The target is human cytidine deaminase.

Target sequence: MAQKRPACTLKPECVQQLLVCSQEAKKSAYCPYSHFPVGAALLTQEGRIFKGCNIENACYPLGICAERTAIQKAVSEGYKDFRAIAIASDMQDDFISPCGACRQVMREFGTNWPVYMTKPDGTYIVMTVQELLPSSFGPEDLQKTQ

Starting antibody Fv: VH: QVQLQESGPGLVKPSETLSLTCTVSGFSVSKYNPHWVRQAPGKGLEWLGVIVSGEMTEYNTPFTSRLTISVDTSKNQFSLKLSSVTAADTAVYYCARMYSYALDHWGQGTLVTVSS VL: EIVLTQSPDFQSVTPKEKVTITCRASQSISDFLHWYQQKPDQSPKLLIKHASTLESGIPSRFSGSGSGTDFTLTINSLEAEDAATYYCQQAYKLRLTFGQGTKLEIK

All structures and binding outcomes here are computed rather than measured.

The first mutant combines heavy M56E, heavy Y101F and light K93S (numbered sequentially along each chain). At the start, heavy M56 lies against target T9, K11 and P12, heavy Y101 against target L19, V20, Q23 and G122, and light K93 against target Q17. The combination is expected to reduce affinity sharply, so the starting design remains the parent sequence, which is replaced only when a mutant outranks it. Heavy E56 trades the methionine's contacts for a salt bridge to target R5, heavy F101 loses target V20, and light S93 hydrogen-bonds to target E13. No single change can be blamed.

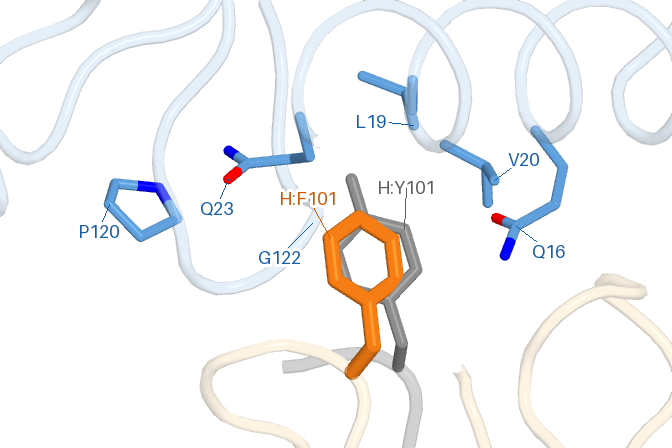
Heavy Y101F beside target L19, V20, Q23 and G122, with the old side chain gray, the new one orange and the target blue. These views use one predicted model apiece and draw its polar contacts as dashes; the text counts only contacts that most of the models share.

Next come light A91S and light K93S, where the alanine's backbone hydrogen-bonds to target Q16 and the lysine touches target Q17. The pair is predicted to be harmless but no help, and is not kept. Light S93 only grazes target Q16. Light S91 retains its bond, probably because a main-chain interaction can accommodate either small side chain.

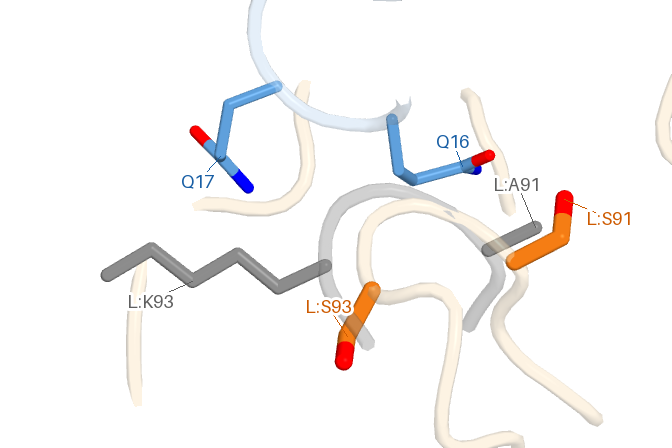
Light A91S and K93S beside target Q16 and Q17.

Heavy Y32L and heavy S100K both alter partners of target D121. The tyrosine hydrogen-bonds to it and rests on both it and target T123, while the serine binds it backbone to backbone. The modelled interaction gets much weaker. Heavy K100 keeps the backbone bond, but heavy L32 holds only target T123, and heavy Y101 leaves target G122. Leucine has no hydroxyl to offer the aspartate, which may account for part of the loss.

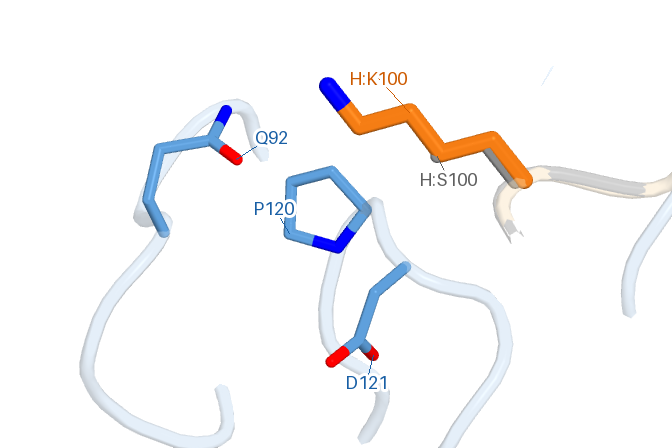
Heavy S100K with target Q92, P120 and D121.

The fourth mutant carries heavy M56E, light F32Y and light A91S. In the parent sequence, the methionine touches target T9, K11 and P12, the phenylalanine sits on target V20, and the alanine's backbone binds target Q16. This one ranks higher and becomes the parent sequence. Heavy E56 keeps only target P12, both light positions hold their contacts, and heavy Y101 comes off target Q23. These contacts do not explain the gain, and the credit cannot be divided among the changes.

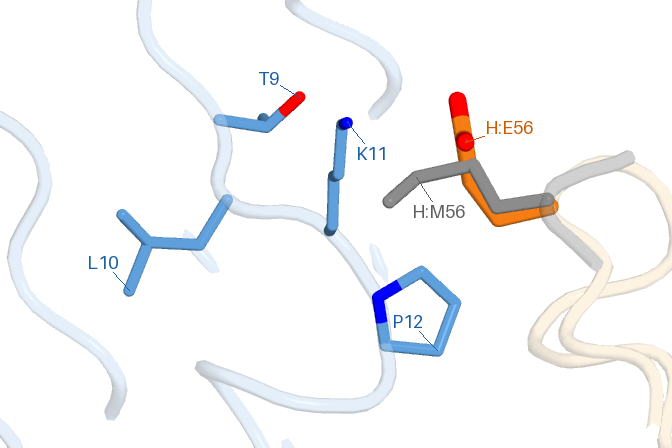
Heavy M56E alongside target T9, L10, K11 and P12.

Heavy T57W, light L94K and light R95Y go in together. Light L94 nestles against target P12, E13 and Q16, whereas heavy T57 and light R95 just brush target P12 and E13, respectively. The mutant is expected to be a far weaker binder, and its placement is too uncertain to assign contacts. Putting a charge where leucine was packed is a plausible cost, though either new aromatic ring could also crowd the interface.

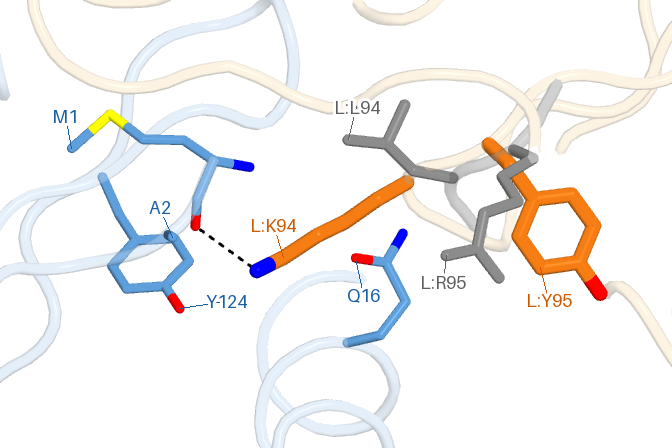
Light L94K and R95Y with target M1, A2, Q16 and Y124, the old binder overlaid on the new pose.

Another triple is heavy V52L, light S30K and light L94H. The valine contacts target P12, the serine hydrogen-bonds to target E24, and the leucine covers target P12, E13 and Q16. It ranks far lower, with no reliable binding geometry. Both mutants that replace light L94 fare badly, which suggests that this helical patch prefers leucine, although neither isolates the position.

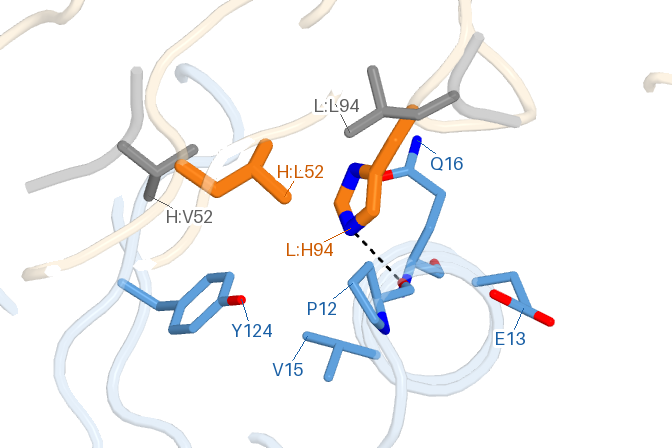
Light L94H and heavy V52L near target P12, E13 and Q16, with the old binder superimposed on the new pose.

Light Y32V, on its own, replaces the ring lying on target V20. The change is predicted to be harmful. Valine still reaches that residue, but contacts shift across the heavy chain: heavy Y32 loses its bond to target D121, while heavy N33 and S53 gain bonds to the target backbone. The larger ring may help set how the whole antibody sits against the helix.

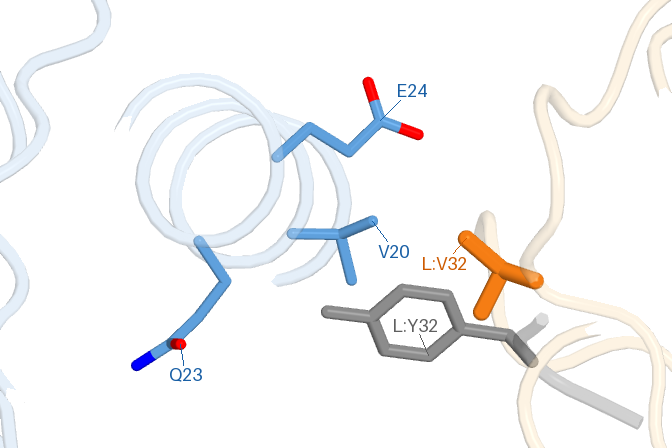
Light Y32V facing target V20, Q23 and E24.

Heavy E56F puts an aromatic ring in place of the glutamate touching target P12. The modelled interaction gets weaker, even though the phenylalanine contacts both target R5 and P12. With an arginine nearby, an acidic side chain probably suits this spot better than extra hydrophobic surface does.

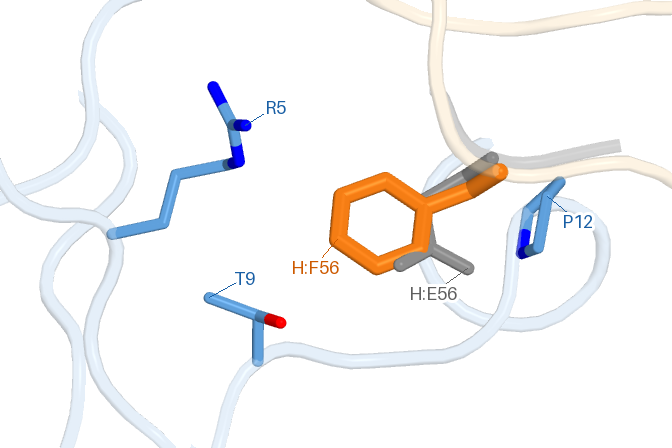
Heavy E56F among target R5, T9 and P12.

The ninth mutant pairs heavy S53Q with heavy E56D. Beforehand, the serine scarcely reaches target Y124 and the glutamate rests on target P12. Together the changes are expected to enhance affinity, and both enter the parent sequence. Heavy Q53 lies against target Y124 and hydrogen-bonds to its backbone, while heavy D56 keeps target P12 and adds a salt bridge to target R5. Either the glutamine's longer reach to the strand or the new charge pair could be responsible.

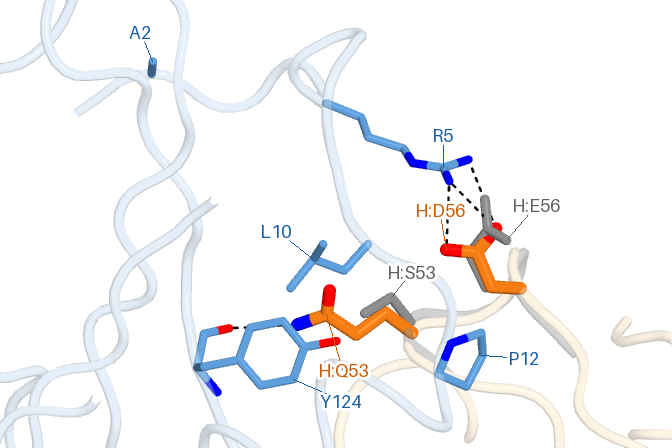
Heavy E56D and S53Q with target R5, P12 and Y124.

Heavy Q53G then removes the side chain that touches and hydrogen-bonds to target Y124. The mutant ranks slightly lower. Glycine makes no lasting contact with the target, so the glutamine appears to contribute, but only modestly.

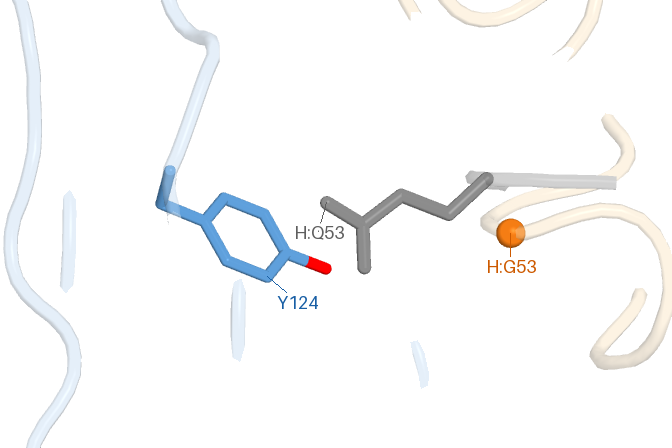
Heavy Q53G next to target Y124.

Now take heavy Y32R, heavy E55Y and light Y92I. Heavy Y32 bonds to target D121 and touches target T123, heavy E55 forms a salt bridge with target R5, and light Y92 leans on target V20. Predicted affinity is about unchanged, so the parent sequence stays. Heavy R32 makes a salt bridge to target D121, heavy Y55 spreads along target Q3 to P6, and light I92 still meets target V20. Each replacement may offer a fair substitute for the old interaction, or gains and losses may cancel.

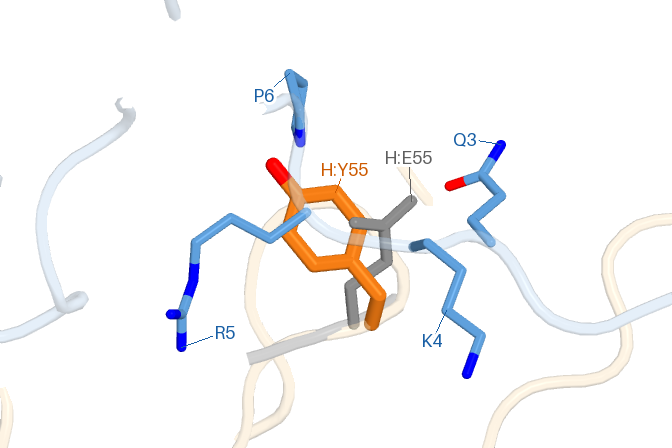
Heavy E55Y along target Q3, K4, R5 and P6.

Heavy E55W and heavy T57D replace the glutamate paired with target R5 and a threonine at the fringe of target P12. This is expected to be a weaker binder. The tryptophan touches the arginine without a salt bridge, the aspartate stays peripheral, and light L94 loses target E13. The missing charge pair is unlikely to be the whole reason, since the previous mutant also gives it up and holds its rank.

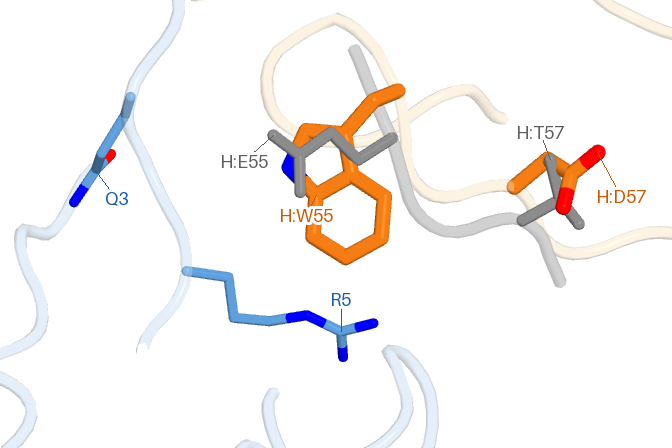
Heavy E55W and T57D with target Q3 and R5.

Heavy D56E lengthens by one carbon the acid that pairs with target R5 and touches target P12. The change is predicted to be neutral and is not adopted. Glutamate keeps both interactions, though heavy Q53 loses its bond to the target Y124 backbone. Either acid seems to serve here, which hints that heavy S53Q matters to the ninth mutant's gain.

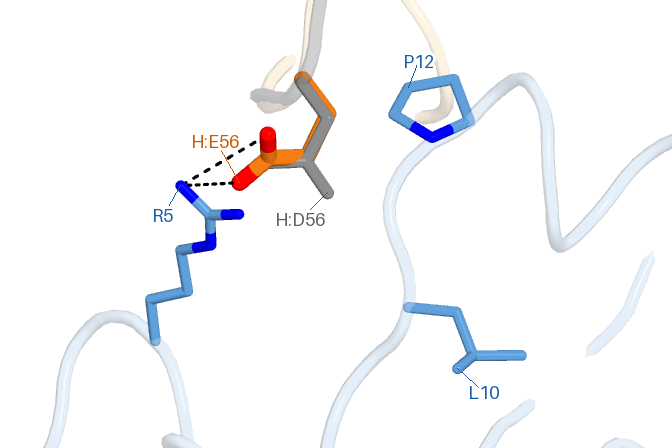
Heavy D56E near target R5, L10 and P12.

In the next mutant, heavy Q53I, heavy D56R and light S91L alter residues that bond to target Y124, R5 and Q16, respectively. The modelled interaction gets far weaker, and no dependable pose emerges. Arginine could be repelled by target R5, isoleucine cannot make a side-chain hydrogen bond, and leucine may be too large for its site, but these are inferences from chemistry alone.

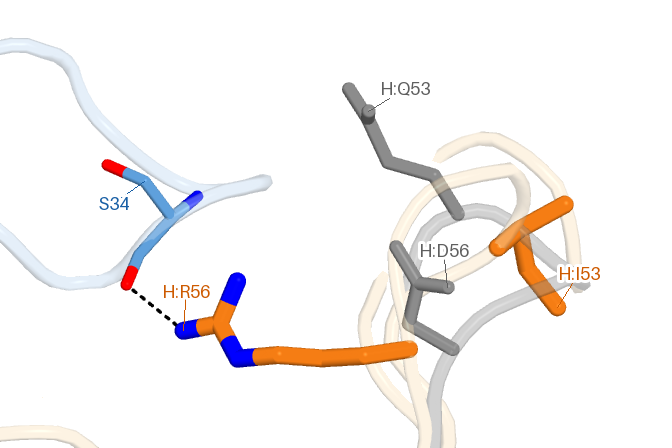
Heavy D56R and Q53I with target S34, the old binder laid over the new pose.

Heavy G54T accompanies heavy D56E. The glycine has no consistent target contact, and the aspartate engages target R5 and P12. The mutant ranks about level with the parent sequence and is set aside. Heavy T54 skims target Q3, R5 and Y124, heavy E56 keeps the salt bridge, and heavy Q53 swaps its bond to target Y124 for a backbone bond to target Q3. This loop seems able to settle in several comparable ways.

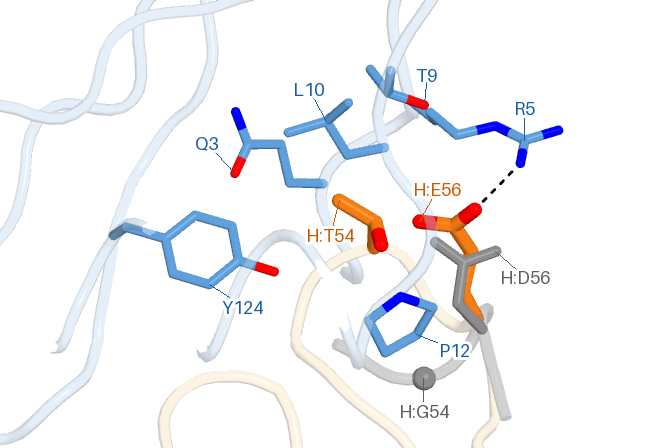
Heavy D56E and G54T amid target Q3, R5, P12 and Y124.

Heavy S100K now appears alone, at the serine whose backbone binds that of target D121. It is expected to reduce affinity. The bond survives and the lysine adds contact with the aspartate, but forms no salt bridge, while light S30 loses a hydrogen bond to target K27. A long side chain may disturb the fit here, which would also agree with the third mutant.

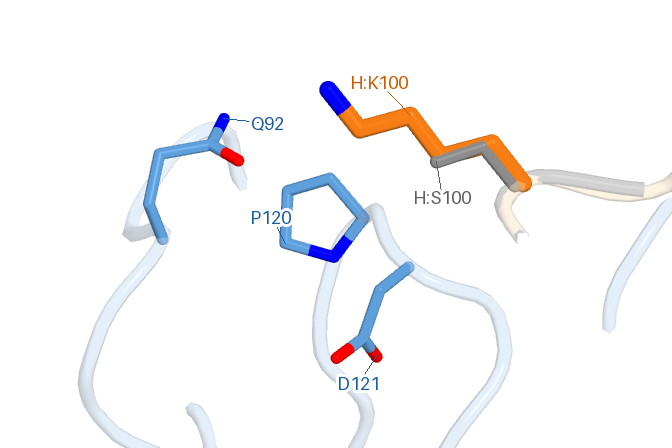
Heavy S100K beside target Q92, P120 and D121.

Light K93S is also tested singly, replacing a lysine that by now only grazes target Q16. The change is predicted to be helpful and joins the parent sequence. Serine is just as marginal a partner, and a few heavy-chain contacts disappear, so the contacts offer no explanation. Shedding a flexible, little-used side chain may help, but any benefit seems to depend on context, since the first two mutants include this change without improving.

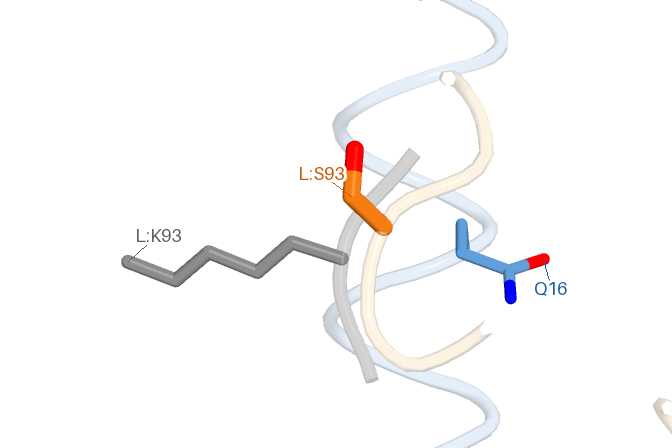
Light K93S next to target Q16.

Light D31E, Y32H and S93R follow. The aspartate forms a salt bridge with target K27 while lying near the like charge of target E24, the tyrosine covers target V20, and the serine is at the edge of target Q16. The result is expected to be a much weaker binder. Yet light E31 keeps the salt bridge, light H32 keeps target V20 and bonds to target E24, and light R93 bonds to target Q17. Light S30 loses its own bond to target E24. The single changes suggest that losing tyrosine at light 32 and restoring a long cation at light 93 could both contribute.

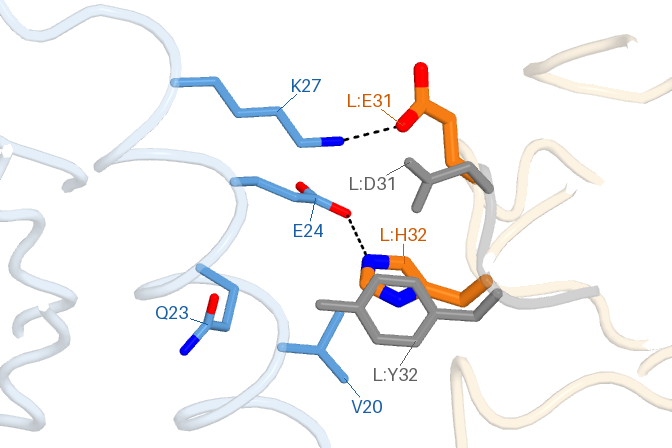
Light Y32H and D31E facing target V20, Q23, E24 and K27.

Heavy D56E, Y101F and A102G are then combined. The aspartate engages target R5 and P12, the tyrosine rests on target G122, and the alanine has no regular target partner. This mutant ranks lower. Heavy E56 keeps target P12 without the salt bridge, heavy F101 touches target L19 and G122, and heavy G102 stays out of contact. The lost charge pair, the missing hydroxyl or a more flexible loop could each be the cause.

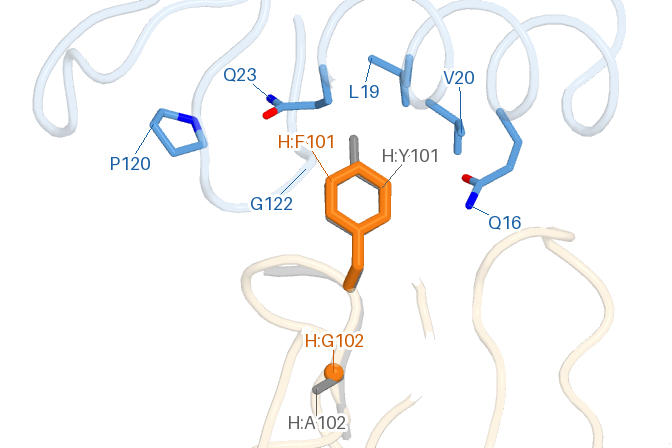
Heavy Y101F and A102G near target L19, V20, Q23 and G122.

The best design overall is the parent sequence established by light K93S alone. It differs from the start by heavy S53Q and M56D and light F32Y, A91S and K93S. It is expected to be a far stronger binder than the start, and its interface is predicted with confidence.

Final sequence: VH: QVQLQESGPGLVKPSETLSLTCTVSGFSVSKYNPHWVRQAPGKGLEWLGVIVQGEDTEYNTPFTSRLTISVDTSKNQFSLKLSSVTAADTAVYYCARMYSYALDHWGQGTLVTVSS VL: EIVLTQSPDFQSVTPKEKVTITCRASQSISDYLHWYQQKPDQSPKLLIKHASTLESGIPSRFSGSGSGTDFTLTINSLEAEDAATYYCQQSYSLRLTFGQGTKLEIK

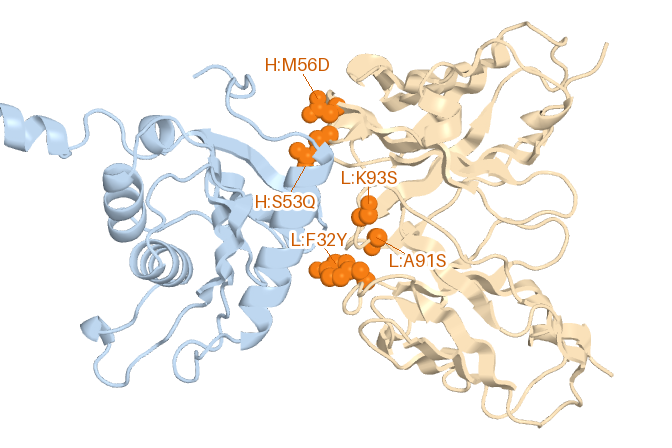
The whole final complex, with the target pale blue, the binder pale orange and side chains that differ from the start as orange spheres.

The predictions favor a binder that holds the target's D121 to Y124 segment with its heavy chain and the P12 to K27 helical face mainly with its light chain. On the heavy side, that means a polar partner for target D121 at position 32 (tyrosine, or possibly arginine), Y99 and a small S100 against the same aspartate, and Y101 on target G122. Glutamine at heavy 53 reaches target Y124, and either acid at heavy 56 complements target R5.

On the light side, the favored design has L94 against target P12, E13 and Q16, and tyrosines at 32 and 92 over target V20. A small residue at light 91 presents its backbone to target Q16, light S30 and D31 pair with target E24 and K27, and serine is preferred at light 93.

The predictions disfavor lysine at heavy 100, phenylalanine at heavy 56, valine at light 32 and, mildly, glycine at heavy 53. Replacing light L94 or heavy Y101, or putting a positive charge at heavy 56, also looks risky, although that evidence comes only from combined changes.